Scientist: The site on this target, the Xanthomonadaceae molecular chaperone DnaJ, is largely greasy helix surface bordered by loops and strands. How does a minibinder cover it without burying polar groups that find no partner?

The target is MADRPDQRYPLTWPAGWPRTPGHLRAHSPFKAQTTDRAFRDLVDELGRLGARNIIVSSNLKLRQDGMPYSQQPRNDDEGIAVYFTRKGVEMVLACDKFAKREANLRAITLTIGAIRGIERWGSSDMMERAFTGFAALPAPVALSWRDVLDPADPEGSYRRLRSQHHPDRAGGDAAEFKRVQCGWDAYLQEQGNA

The starting binder is MRRREVFERFFEEALDKFADDLIELAERGDEEEVERALEEFFEKIEFTFIFLGASEKEFRRLKHSYVELMIEKVEGKDGSARELLRLLKSFLE

The predicted pose of the binder on its target:
């Protein structure tokens, strides 16, 4: 029995996976499905894959039972990201190529099915490399840069704090200098420069 | 794209083993089963490549190159794979 997926709102897109601009999202080539049917098919396919710890991230509103409503208004971003663990490897598949969430769900489901259908001809080593290539989770925010840098002037405060704590300076502090550098790296990551 | 390149290499390796299975299947003489297996295999690859961002044109070129690799493998095998060769060549058209 497949694990019941954990639904997450809002959509958290996997790091390093390009987004499809909204005007380039295509109409579905698939037979029409309700959102509920598309989701059930996805869960069934993930079960066949042997996926565990399944997280479905989307901008869909959830019913009381934790499943998305099968009929709800379109939202501004109907992309779907599915995070899971398989054979101890953390993986993600995401799709925003289609305008409608049902189509994005279906695309992920069919891709999992296709990969499963080919797996018997792939070596276990090649299969692991292919799935590891999908193991990009959203970067955890381990350090809030706002605890280190001035939110009103992140760059200016970075320069001042670096100079202040520099190990070569009287009153310098190598640990604090490193903390300031980590804060700056976190700031750049949030700005999308990572 | 790095993810697409990983899958391209995976599919080339899978293609080689699939071709062995297809040759064995063809030796049993069920041409409809061989055709179904071939169509299903490429359908799975197609969904995966389009999912990874390939255009339909890019996929058609890839499929063509994969079919050529299969033809080379089948021609290199001793045996009665003439009907399989005809089928594979029809996929180049």
């Amino acid at each position: 029995m497949a694990d019941r997926p954990d639904q997450r709102y809002p959509l958290t897109w996997p790091a390093g996976w390009p987004r499809t601009p909204g005007h380039l999202r295509a109409h579905s080539p698939f037979k029409a499905q309700t959102t509920d049917r598309a989701f059930r098919d996805l869960v069934d396919e993930l079960g066949r894959l042997g996926a565990r710890n399944i997280i479905v991230s989307s901008n869909l509103k959830l019913r009381q039972d934790g499943m998305p409503y099968s009929q709800q208004p379109r939202n501004d971003d109907e992309g779907i990201a599915v995070y899971f663990t398989r054979k101890g490897v953390e993986m993600v598949l995401a799709c925003d190529k289609f305008a409608k969430r049902e189509a994005n769900l279906r695309a992920i489901t069919l891709t999992i099915g296709a990969i499963r259908g080919i797996e018997r001809w792939g070596s276990s080593d090649m299969m692991e490399r292919a799935f590891t290539g999908f193991a990009a989770l959203p970067a955890p925010v381990a350090l809030s840069w706002r605890d280190v840098l001035d939110p009103a002037d992140p760059e200016g405060s970075y320069r001042r704090l670096r100079s202040q704590h520099h190990p070569d300076r009287a009153g310098g502090d190598a640990a604090e200098f490193k903390r300031v550098q980590c804060g700056w790296d976190a700031y750049l990551q949030e700005q999308g420069n990572a | 794209m790095r993810r697409r390149e990983v899958f391209e290499r995976f599919f080339e390796e899978a293609l080689d083993k699939f071709a062995d299975d297809l040759i064995e299947l063809a030796e049993r003489g069920d041409e409809e089963e061989v055709e179904r297996a071939l169509e299903e295999f490429f359908e799975k690859i197609e969904f995966t490549f389009i999912f990874l961002g390939a255009s339909e044109k890019e996929f058609r070129r890839l499929k063509h190159s994969y079919v050529e690799l299969m033809i080379e493998k089948v021609e290199g095998k001793d045996g009665s794979a003439r009907e399989l060769l005809r089928l594979l060549k029809s996929f180049l058209e």

Colleague: Mainly with side chains from two helices. All structures and outcomes here come from computational prediction, with nothing measured at the bench. Each mutant is compared with the parent, the best binder so far.

Scientist: Take F51H. The binder's F51, on helix 2, lies against target W17, C95, A107, I108 and T111.

Colleague: That is expected to hurt. Histidine hydrogen-bonds to target T111 and the A94 backbone but loses A107 and I108. The new bonds probably don't repay the lost nonpolar contact.

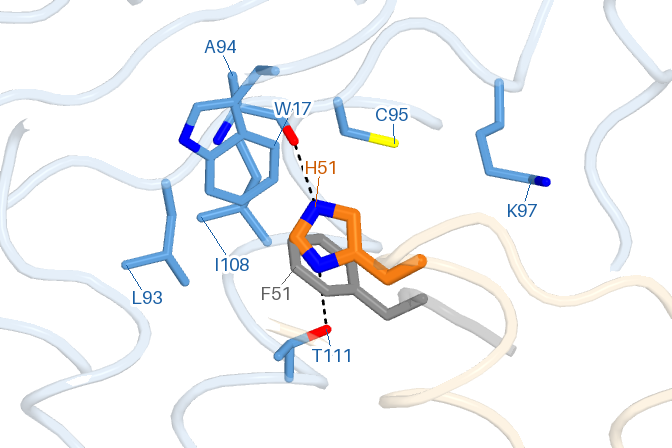
F51H near target W17, A94, C95 and T111, with the old side chain gray, the new one orange and target residues blue. Throughout, dashed lines are the polar contacts of just the one model drawn; the discussion ignores those that don't recur across predictions.

Scientist: What about R3V+R9K on helix 1? R3 touches target W17 and F134 and hydrogen-bonds to the G133 backbone, while R9 has no lasting partner.

Colleague: The calculation strongly disfavors it and finds no reliable binding arrangement. Valine lacks arginine's reach and hydrogen-bond donors, a plausible cause, though the two changes aren't separated.

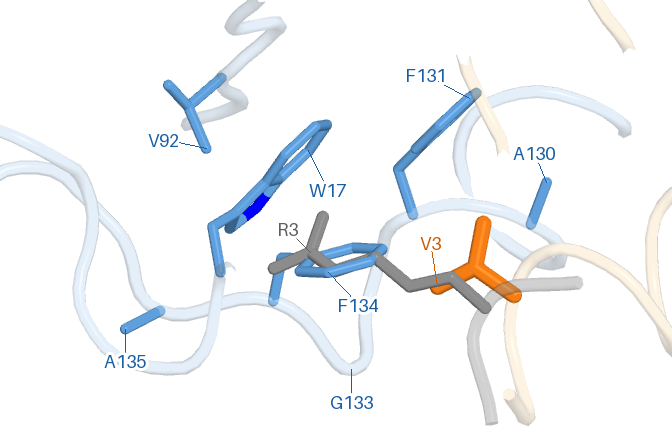
R3V with target W17, G133 and F134.

Scientist: And F51T, replacing the ring that sits among target W17, C95 and I108?

Colleague: It is expected to be a weaker binder. Threonine hydrogen-bonds to target T111 but gives up the ring's packing. As with histidine, a polar bond seems a poor substitute for filling this pocket.

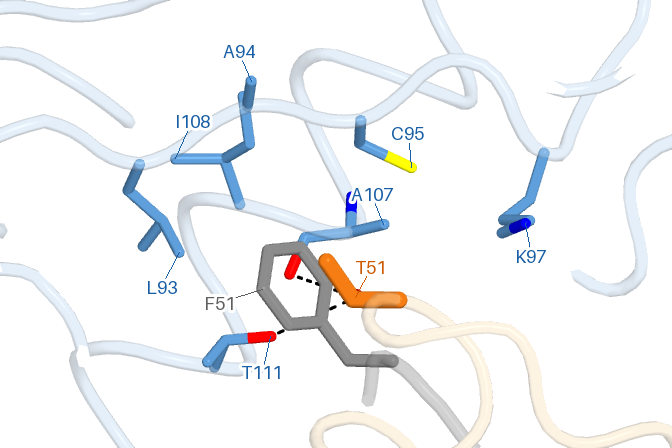
F51T with target C95, A107, I108 and T111.

Scientist: F41L+L52H alters helix 2, where F41 meets target I118 and W121, and L52 meets target F134.

Colleague: The modelled interface deteriorates badly, leaving no dependable pose. Shrinking one hydrophobic side chain and making another polar could each cost packing, and I can't divide the blame.

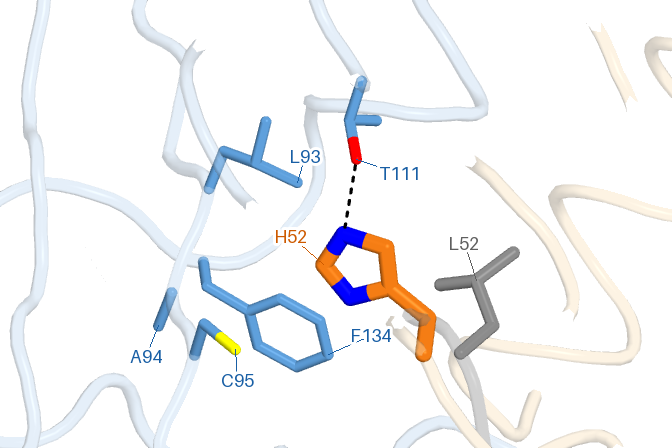
L52H with target T111 and F134.

Scientist: How does F7W+K44L fare? F7, on helix 1, contacts target I115, A130 and F134. K44, on helix 2, runs along target A114, G117 and I118.

Colleague: It is predicted to be very harmful, and the binder can't be placed with confidence. Tryptophan may be too bulky, or branched leucine may fit worse than lysine's slender chain.

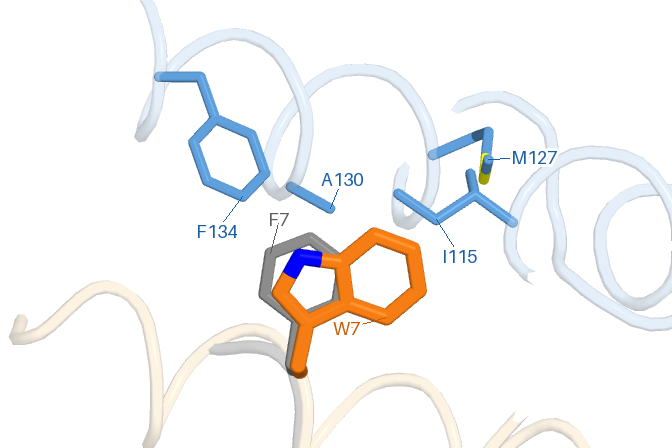
F7W laid onto the parent's pose, with target I115, A130 and F134.

Scientist: Consider F10Q+F47I. F10, on helix 1, rests on target I118, M126 and M127, and F47, on helix 2, on target F30 and L110.

Colleague: This pair is expected to help, and the mutant becomes the parent. Q10 lies against target M126 and R129, and I47 against L110 and A114. The binder's R3 and F7 pick up target F131, while F7 and L52 lose F134. Glutamine may suit the polar rim and isoleucine the helix face, but neither earns the credit alone.

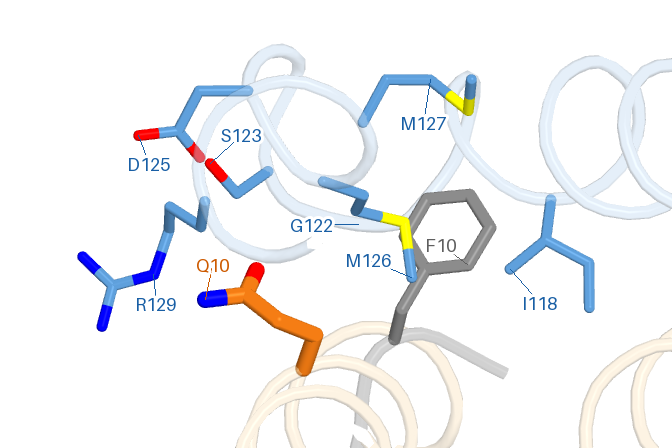
F10Q with target S123, M126 and R129.

Scientist: From there, Q10H+F18L? Q10 has target M126 and R129, and F18, further along helix 1, sits on target W121.

Colleague: A much weaker binder is expected, with no trustworthy pose. Histidine is less flexible than glutamine and leucine lacks an aromatic face, so either might spoil the fit.

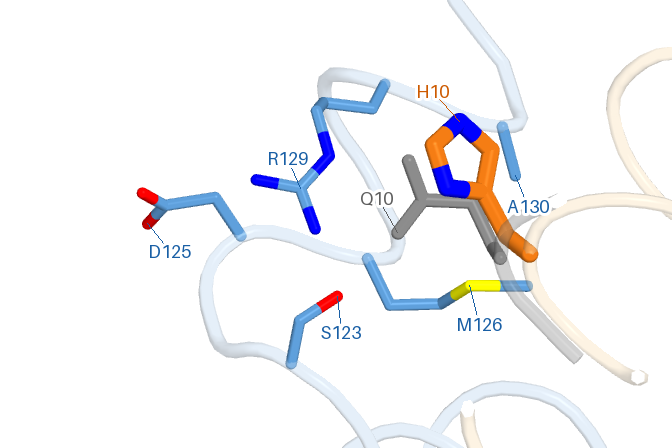
Q10H with target S123, M126 and R129.

Scientist: Then F18L alone, swapping just the ring on target W121?

Colleague: It is disfavored by the calculation, though less severely. Leucine still reaches W121, but presumably covers the flat indole less well. The comparison suggests that Q10H adds damage of its own in the pair.

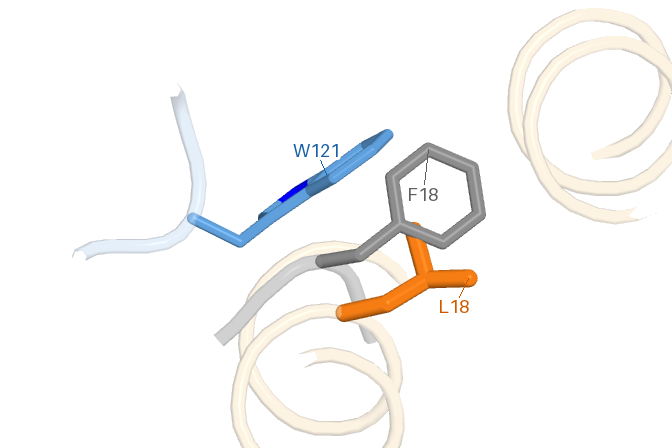
F18L beside target W121.

Scientist: F18Y+F41M changes two binder rings that both touch target W121.

Colleague: Together they are expected to hurt a great deal. Y18 keeps that contact, M41 only grazes it, and the binder's F7 shifts from target I115, A130 and F131 to I118. Weaker packing around W121 may let the binder slide, though tyrosine's hydroxyl could also contribute.

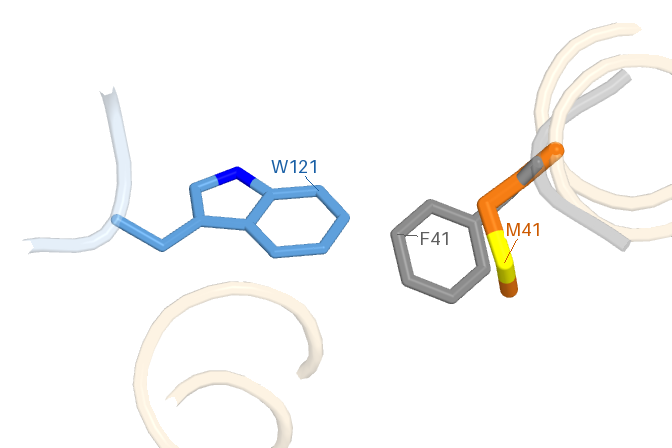
F41M beside target W121, with the old binder laid onto the new pose.

Scientist: What does F7M do? In this parent F7 contacts target I115, A130 and F131.

Colleague: The modelled interface improves greatly, so this mutant is the new parent. Methionine keeps target I115 and reaches M126, and the binder's F51 gains target L93. A flexible hydrophobic chain probably fits where a rigid ring is awkward, letting both helices settle.

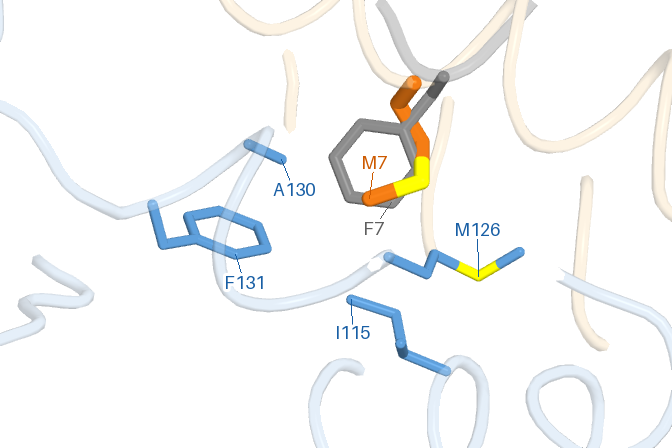
F7M with target I115, M126, A130 and F131.

Scientist: And I45T, on helix 2, where isoleucine only brushes target I118?

Colleague: It is predicted to be harmless, but brings no real gain, so the parent stays. Threonine has no persistent target contact. The position seems too peripheral to matter much.

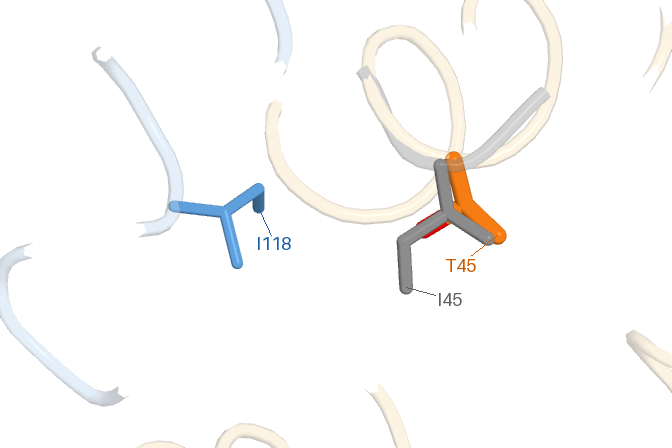
I45T near target I118.

Scientist: How about F51H in this parent? F51 now touches target W17, L93, C95, A107, I108 and T111, and its backbone hydrogen-bonds to target K97.

Colleague: Again the prediction is a weaker binder. Histidine bonds to target T111 and the A94 backbone, but L93, A107 and the K97 bond are lost. The pocket appears to prefer a nonpolar ring in both settings.

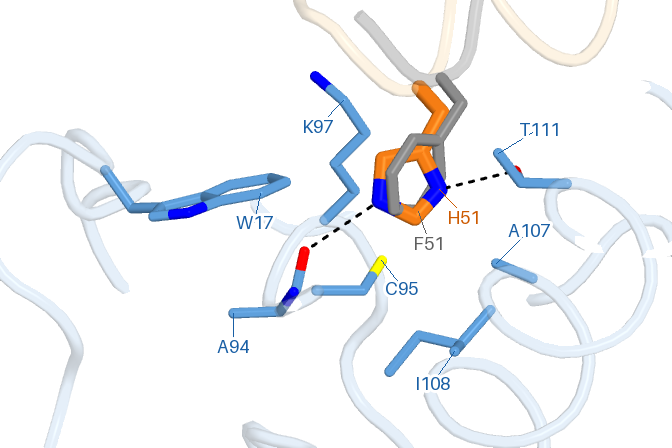
F51H with target A94, K97, A107 and T111.

Scientist: Take K44V+L52I. K44 still follows target A114, G117 and I118, and L52 now rests on target F131.

Colleague: That is predicted to be severely harmful, and no convincing complex emerges. Both replacements branch close to the backbone, which can destabilize a helix, and valine lacks lysine's length. Either change could be responsible.

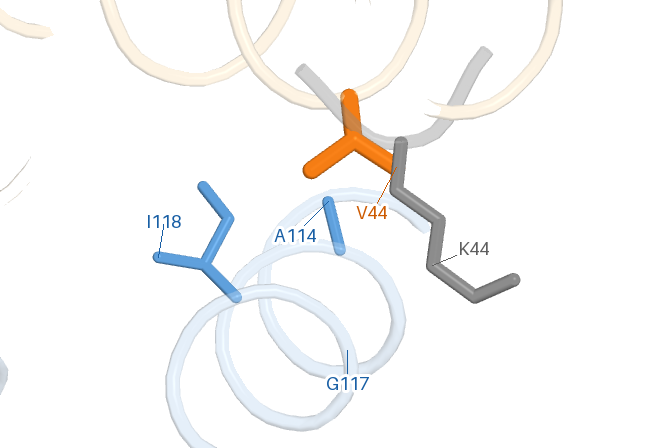
K44V with target A114, G117 and I118.

Scientist: And F18R+I47V? F18 covers target W121, and I47 touches target L110 and A114.

Colleague: The modelled interface deteriorates sharply. Both new residues keep those partners, but the binder's D21 loses its hydrogen bond to W121. Arginine may disturb that corner, or valine may fill too little space.

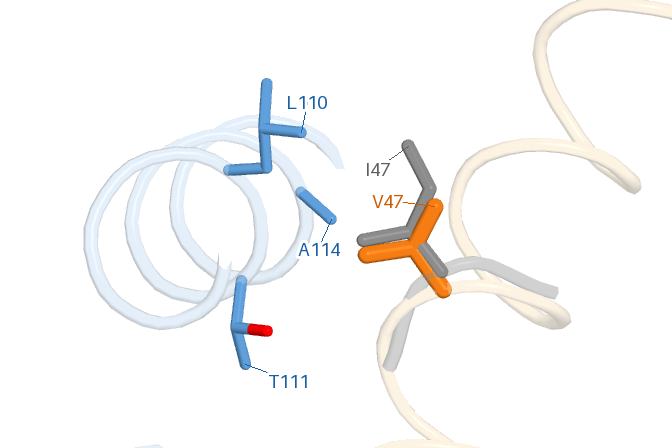
I47V with target L110, T111 and A114.

Scientist: What of F18L with methionine at binder position 7, again replacing the ring against target W121?

Colleague: It is expected to hurt here too. Leucine remains on W121, so the contacts alone don't explain the loss, but a poorer match to the indole would fit both results.

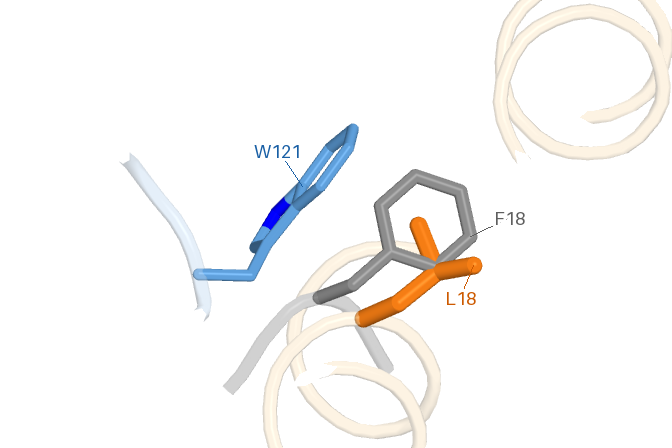
F18L against target W121.

Scientist: Which design comes out best overall?

Colleague: The one carrying F7M+F10Q+F47I. It is expected to be a much stronger binder than the start, and its modelled interface is confident.

Its sequence is MRRREVMERQFEEALDKFADDLIELAERGDEEEVERALEEFFEKIEITFIFLGASEKEFRRLKHSYVELMIEKVEGKDGSARELLRLLKSFLE

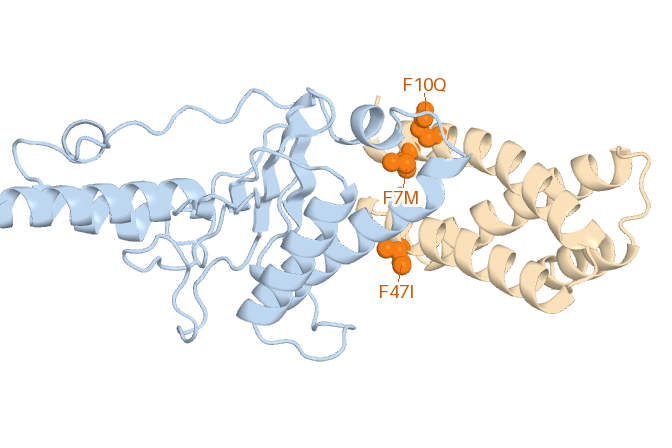
The whole final complex, with the target pale blue, the binder pale orange and side chains that differ from the start as orange spheres.

Scientist: So what does this target want from a binder?

Colleague: The predictions favor hydrophobic side chains matched in shape to each spot. Single changes give the clearest evidence: phenylalanine at binder position 51 for the pocket around target W17, C95 and I108, phenylalanine at 18 against target W121, and flexible methionine at 7 against target I115 and M126. Position 45 tolerates a small polar residue.

Paired changes give less certain support to glutamine at binder position 10, which hydrogen-bonds to target S123 in the final model, and isoleucine at 47, against target L110 and A114. They also argue for keeping the binder's long R3 and K44, aromatic F41 and nonpolar L52. R3 bonds to the target backbone at G16 and A130, and the binder's D21 bonds to W121. The predictions favor leaving such bonds around a well-filled nonpolar center. Avoid trading the pocket's ring for a hydrogen bond, or thinning the aromatic packing around target W121.